# Side-chain recognition between a minibinder and an HxlR-family regulator

The target is a DNA-binding transcriptional regulator of the HxlR family from Chitinophaga.

Target sequence: METATCTDKCRTVMPAAEDALYIIAGKWKVRIIIALASGDKRFNELQRTLTGISARVLSNELKDLELNGLVSRKTLDNGTVLYVRNAYADSLRNVMHELVQWGIGHKEKIRNREI

Starting minibinder: SPSPEESRQAMIGQLAELDRLMKAGDDAGFKKLAEEFLASLKRLAKDPKFAPVVLEMSQRLFDNEPLVDHFMDSLDDQDQAEALATMVDAFF

All structures and binding outcomes described here come from calculation, not from experiment.

## Helix 5 of the binder

The first mutant carries F91M, in helix 5 of the binder. Phe91 rests against target Ile34, and its backbone forms a hydrogen bond with target Arg85. The substitution is predicted to be deleterious, so the starting design remains the reference, the best design so far. The mutant cannot be placed reliably on the target, which leaves it a conjecture that flexible methionine is a poor stand-in for a rigid ring.

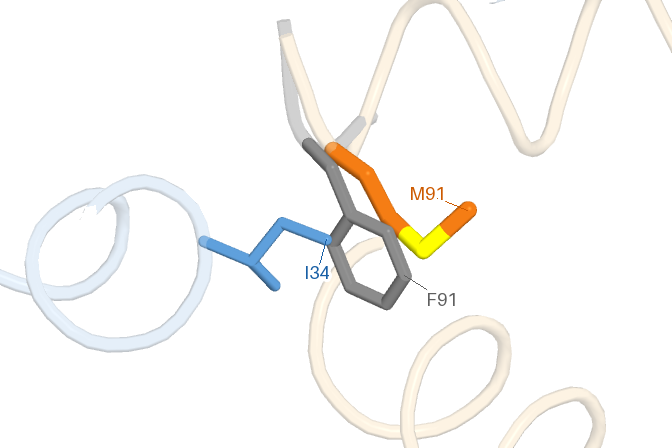
F91M beside target Ile34, with the old side chain in gray, the new one in orange and target residues in blue. Throughout, dashed lines are the polar contacts of just the one model drawn; the discussion ignores those that don't recur across predictions.

A81R and V88I are made together in the same helix, where Ala81 only grazes target Ile104 and Val88 lies against target His97. The result is a predicted gain, and both enter the reference. Arg81 packs against target Ile104, hydrogen-bonds to Gln101 and forms a salt bridge with Glu108, while Ile88 spans target Met96, His97 and Val100. Binder Gln59 also acquires a hydrogen bond to target Ser38. Greater reach plausibly helps, but this mutant cannot apportion the credit.

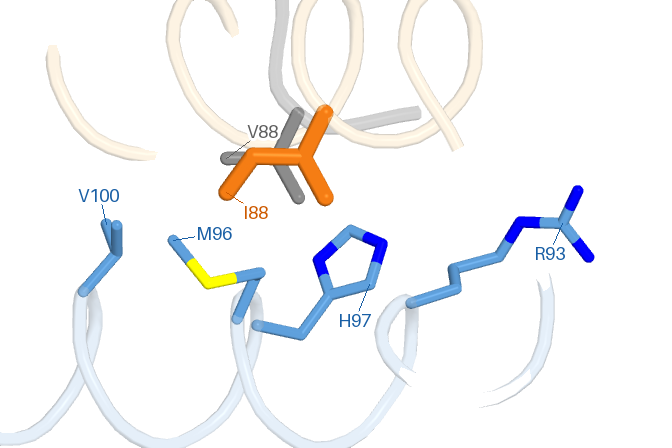
V88I with target Arg93, Met96, His97 and Val100.

D77V replaces a helix 5 aspartate that forms a salt bridge with target Arg111 but also presses against the like-charged Glu108. The calculation favors the change, and Val77 is carried forward. Valine keeps the packing against target Glu108, although the Arg111 bridge is gone, as is that between binder Arg81 and Glu108. Relief from repulsion between neighboring carboxylates probably outweighs the lost ion pairs.

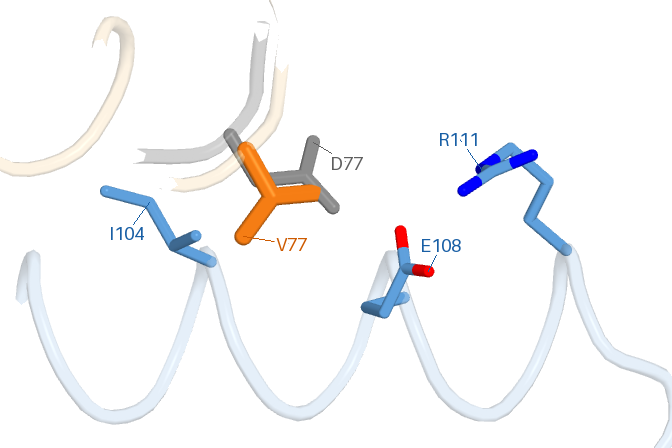
D77V with target Ile104, Glu108 and Arg111.

## The surface around target Ile34

The next mutant combines Q59L and F92Y. Gln59, in binder helix 3, hydrogen-bonds to target Ser38 and the backbone of Ile34. Phe92, in the binder's terminal loop, sits among target Ile33, Ile34, Leu92, Arg93 and Met96, with a hydrogen bond from its backbone to Arg93. A large predicted loss follows, and neither substitution is kept. Leu59 touches target Ile34 but gives up the hydrogen bonds, whereas Tyr92 retains the contacts of phenylalanine. The cost could lie in the missing bonds, in placing a hydroxyl among nonpolar groups, or in both.

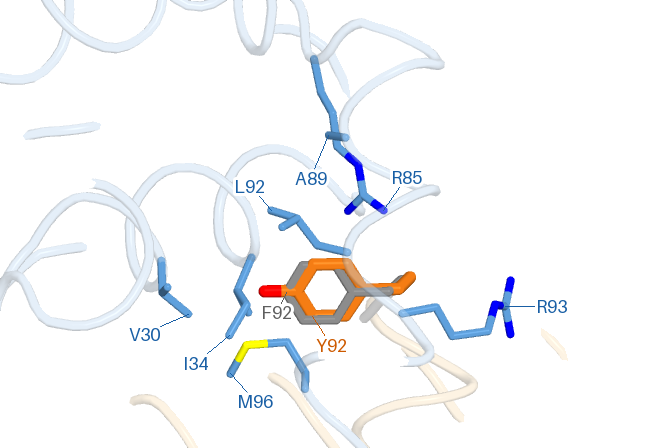
F92Y with target Val30, Ile34, Arg85, Ala89, Leu92, Arg93 and Met96.

F92L alters only that terminal residue, whose ring links the target helix bearing Ile33 and Ile34 to the one bearing Leu92, Arg93 and Met96. It is strongly disfavored by the calculation, and Phe92 stays. Leucine holds on to the latter helix and keeps the backbone hydrogen bond, but no longer reaches either isoleucine. The site appears to need a side chain large enough to engage both helices.

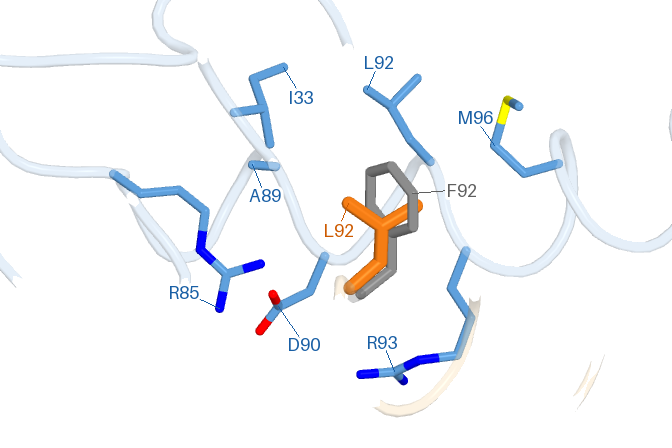
F92L with target Ile33, Arg85, Ala89, Asp90, Leu92, Arg93 and Met96.

L55D is paired with F91E. Leu55, in binder helix 3, lies against target Ala37 and Ser38, and Phe91 covers target Ile34. The pair is predicted to be highly deleterious and is set aside. No dependable model of the complex emerges. Carboxylates are costly to strip of water, which may make them unsuitable at these packing positions, but their separate effects are unknown.

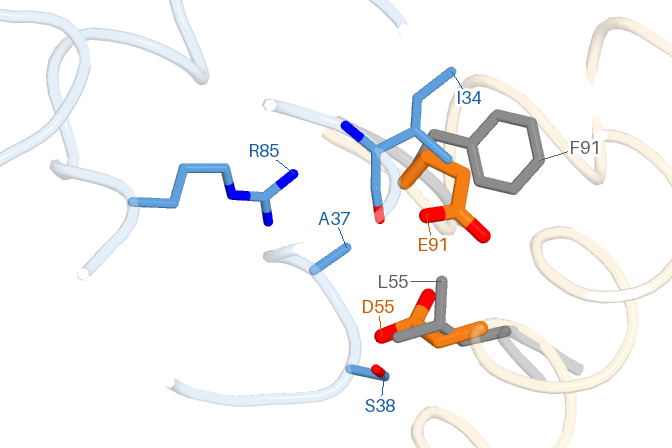
F91E and L55D with target Ile34, Ala37, Ser38 and Arg85.

F91L puts a branched aliphatic group in place of the ring on target Ile34. This gives a predicted loss, leaving the reference unchanged. Leu91 preserves both that contact and the backbone hydrogen bond to target Arg85, but binder Phe62 loses its own packing against Ile34. Taken with the methionine mutant, this suggests that hydrophobicity alone is insufficient at position 91, and that the size or shape of the ring matters.

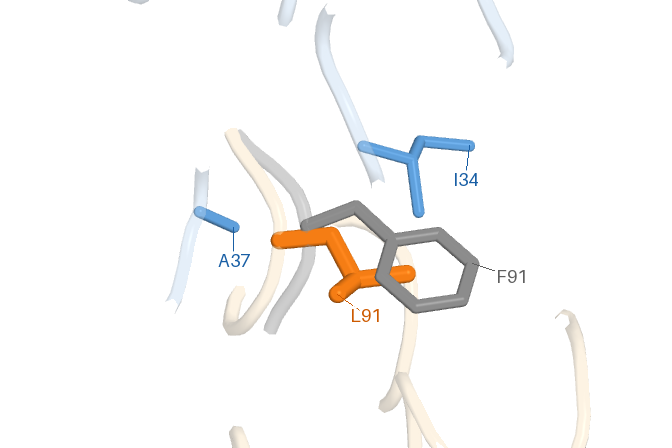
F91L with target Ile34 and Ala37.

## Along the two target helices

V77E and I88L both fall in binder helix 5, where Val77 meets target Glu108 and Ile88 meets target Met96, His97 and Val100. The calculation strongly disfavors the combination, and it is dropped. Leu88 has the same partners as isoleucine. Glu77 packs against target Ile104 and Glu108, returning a negative charge to the side of the latter. Repulsion would agree with the behavior of Asp77, though altered branching at position 88 may also contribute.

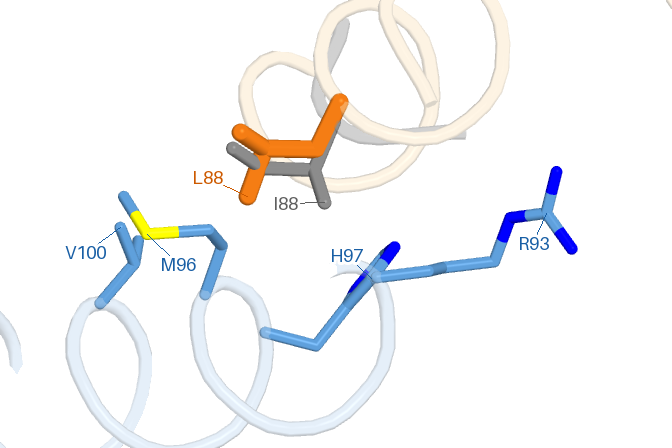
I88L with target Arg93, Met96, His97 and Val100.

In binder helix 3, F62E replaces a ring that lies against target Arg31 and Ile34. The outcome is a predicted loss, so Phe62 is retained. Glu62 finds no lasting partner on the target, and binder Gln59 loses its hydrogen bond to target Ser38. Lost nonpolar packing is the likely cause, and a nearby arginine evidently does not guarantee a compensating salt bridge.

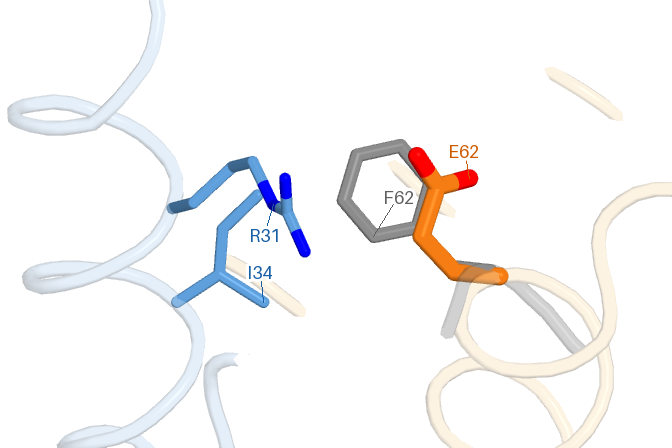
F62E with target Arg31 and Ile34.

R81A restores the starting residue at binder position 81. In the reference, the arginine packs against target Gln101 and Ile104 and hydrogen-bonds to both the side chain and backbone of Gln101. The reversion is predicted to be deleterious and is not adopted. Alanine merely brushes Ile104, and a new hydrogen bond from the backbone of binder Phe92 to target Arg85 does not make up the difference. This mutant isolates a contribution from Arg81, probably through packing and hydrogen bonding, since its salt bridge is already absent in the reference.

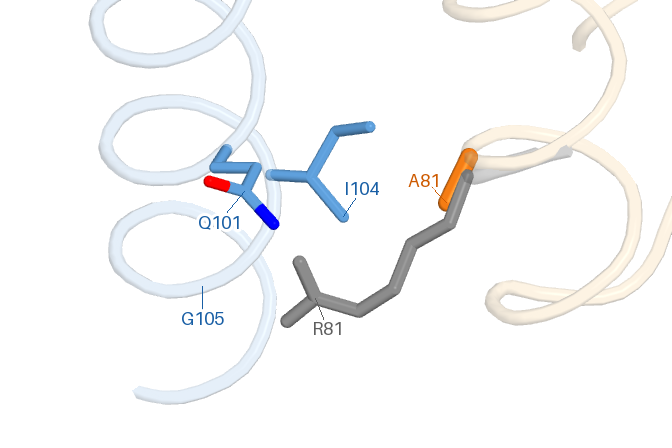
R81A with target Gln101, Ile104 and Gly105.

D63F changes an aspartate in binder helix 3 that makes only glancing contact with target Thr49. It brings a large predicted gain, and the mutant becomes the reference. Phe63 settles against target Arg31, Ile34, Ala35, Thr49 and Leu50, while Glu65 in binder helix 4 gains a salt bridge with target Arg31. The ring seems to cover a largely nonpolar patch, between a helix and a loop, that the short, charged aspartate leaves unused.

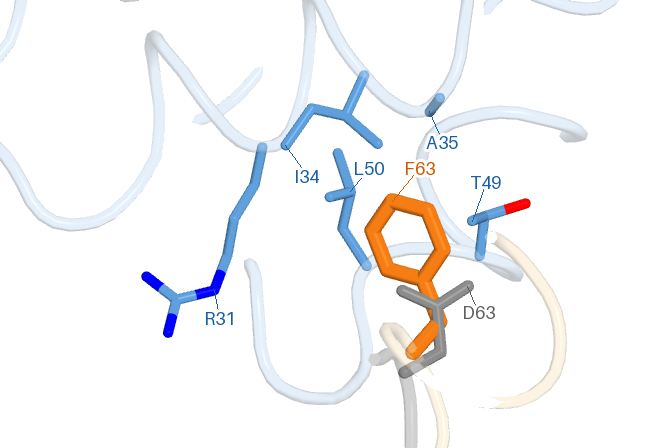
D63F with target Arg31, Ile34, Ala35, Thr49 and Leu50.

L84F enlarges a residue of binder helix 5 that rests on target Val100 and Ile104. The substitution is predicted to be neutral, and the reference keeps Leu84. Phenylalanine touches the same residues, so the added bulk presumably finds little new surface to cover.

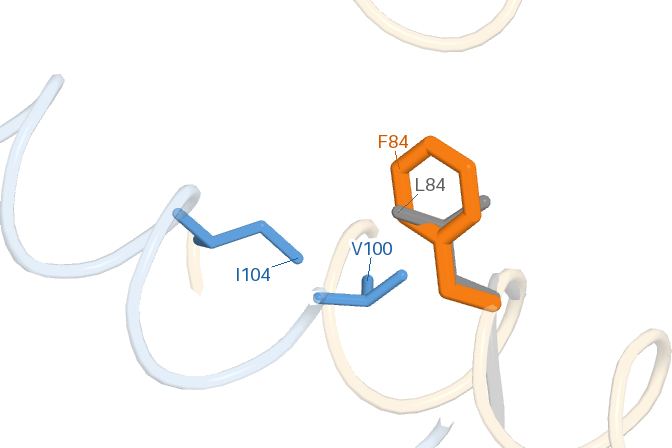
L84F with target Val100 and Ile104.

A85S and I88V come together in that helix. Ala85 is at the edge of contact with target His97, and Ile88 lies across target Met96, His97 and Val100. The calculation shows no clear preference, and neither is carried forward. Ser85 skims target His97 and Gln101, while Val88 here reaches the same partners as isoleucine. Valine thus seems adequate in this setting, unless the two substitutions offset each other.

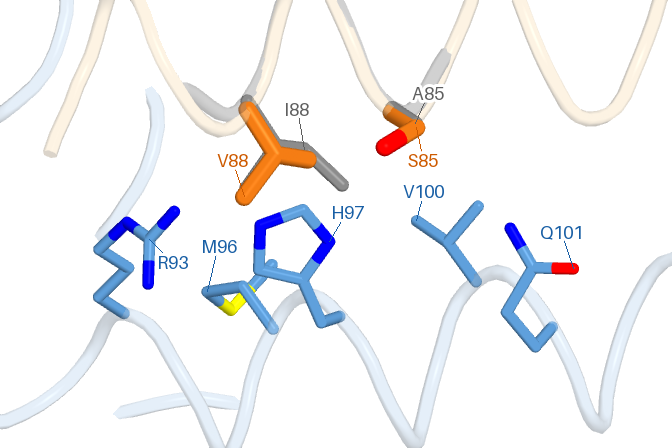
I88V and A85S with target Arg93, Met96, His97, Val100 and Gln101.

## Near target Ser38 and Met96

Q59M exchanges the binder amide that hydrogen-bonds to target Ser38 and the Ile34 backbone for a thioether. Predicted binding is essentially unchanged, and Gln59 remains. Met59 packs against target Ala35 and Ser38, apparently trading hydrogen bonds for packing of similar worth. Those bonds therefore look replaceable, which cautions against blaming their loss alone for the result of Q59L with F92Y.

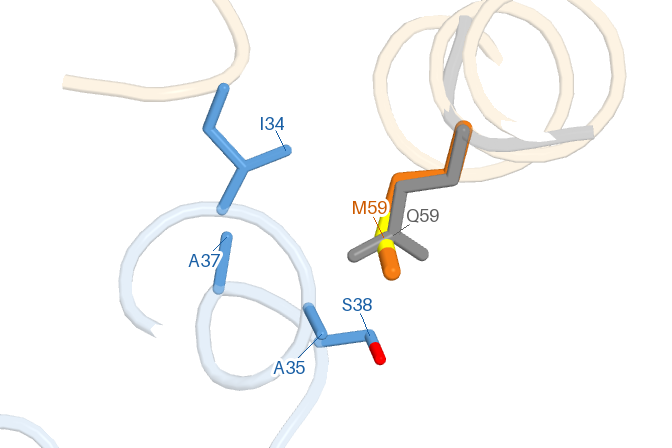
Q59M with target Ile34, Ala35, Ala37 and Ser38.

I88S places a small polar residue where the binder's isoleucine covers target Met96, His97 and Val100. This mutant is disfavored by the calculation, and the reference stands. Ser88 makes no persistent contact with the target, and neighboring binder Asp89 loses its hydrogen bond to His97. The position probably requires nonpolar bulk, which valine and isoleucine both supply.

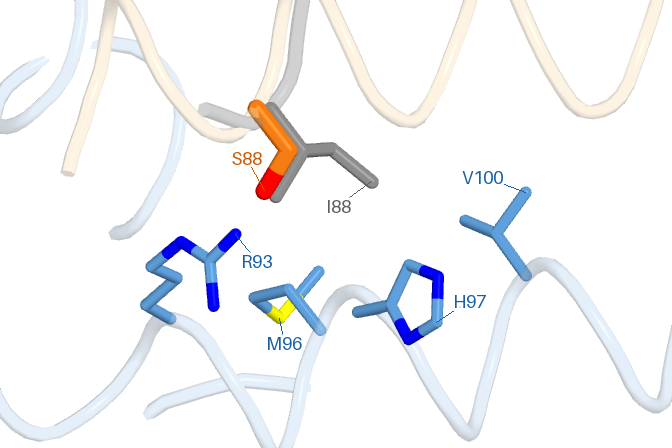
I88S with target Arg93, Met96, His97 and Val100.

F92H substitutes an imidazole for the binder's phenyl ring amid target Ile33, Ile34, Leu92, Arg93 and Met96. A loss is predicted, and phenylalanine is kept. His92 lies against target Asp90 and Arg93, away from the nonpolar residues, suggesting that a smaller, more polar ring suits the site poorly. The contacts do not explain why this loss is milder than that of F92L, which is judged against an earlier reference.

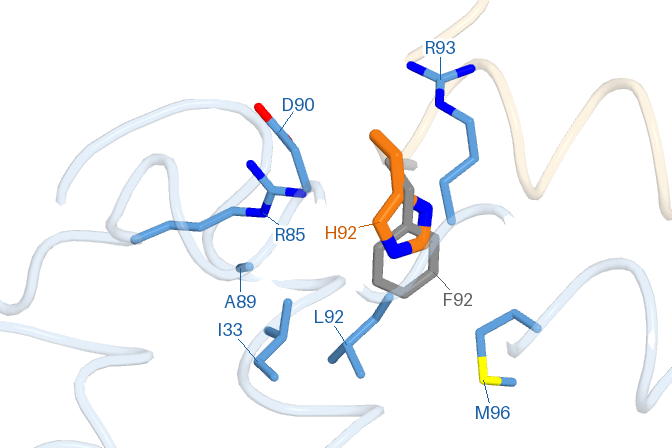
F92H with target Ile33, Arg85, Ala89, Asp90, Leu92, Arg93 and Met96.

## The interface as a whole

The best design of the series carries D63F, D77V, A81R and V88I. It shows a large predicted gain over the start, and its interface is modelled with confidence.

Final minibinder: SPSPEESRQAMIGQLAELDRLMKAGDDAGFKKLAEEFLASLKRLAKDPKFAPVVLEMSQRLFFNEPLVDHFMDSLDVQDQREALATMIDAFF

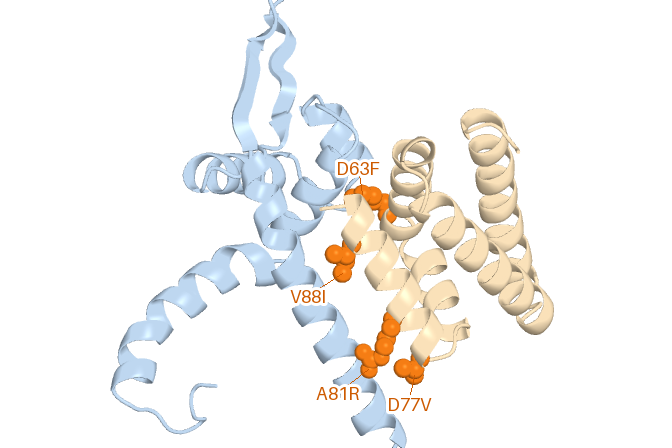
The final complex, with the target in pale blue, the binder in pale orange and side chains that differ from the start as orange spheres.

The predictions favor a binder that surrounds target Ile34 with phenylalanines at positions 62, 63, 91 and 92. Phe63 extends this cover to target Thr49 and Leu50, and Phe92 reaches across to target Leu92 and Met96. Acidic residues are disfavored at binder positions 62 and 63, as are methionine or leucine at 91 and leucine or histidine at 92.

Along binder helix 5, the calculation prefers an uncharged valine at 77, opposite target Glu108, where an acid is best avoided. It favors arginine at 81, long enough to reach target Gln101 and Ile104, and a β-branched nonpolar residue over serine at 88. Position 84 accepts leucine or phenylalanine, just as position 59 in helix 3 accepts glutamine or methionine. Packing by binder Leu55 and salt bridges from binder Glu65 and Asp89 to target Arg31 and Arg93, respectively, complete the modelled interface, although no mutant isolates their contributions.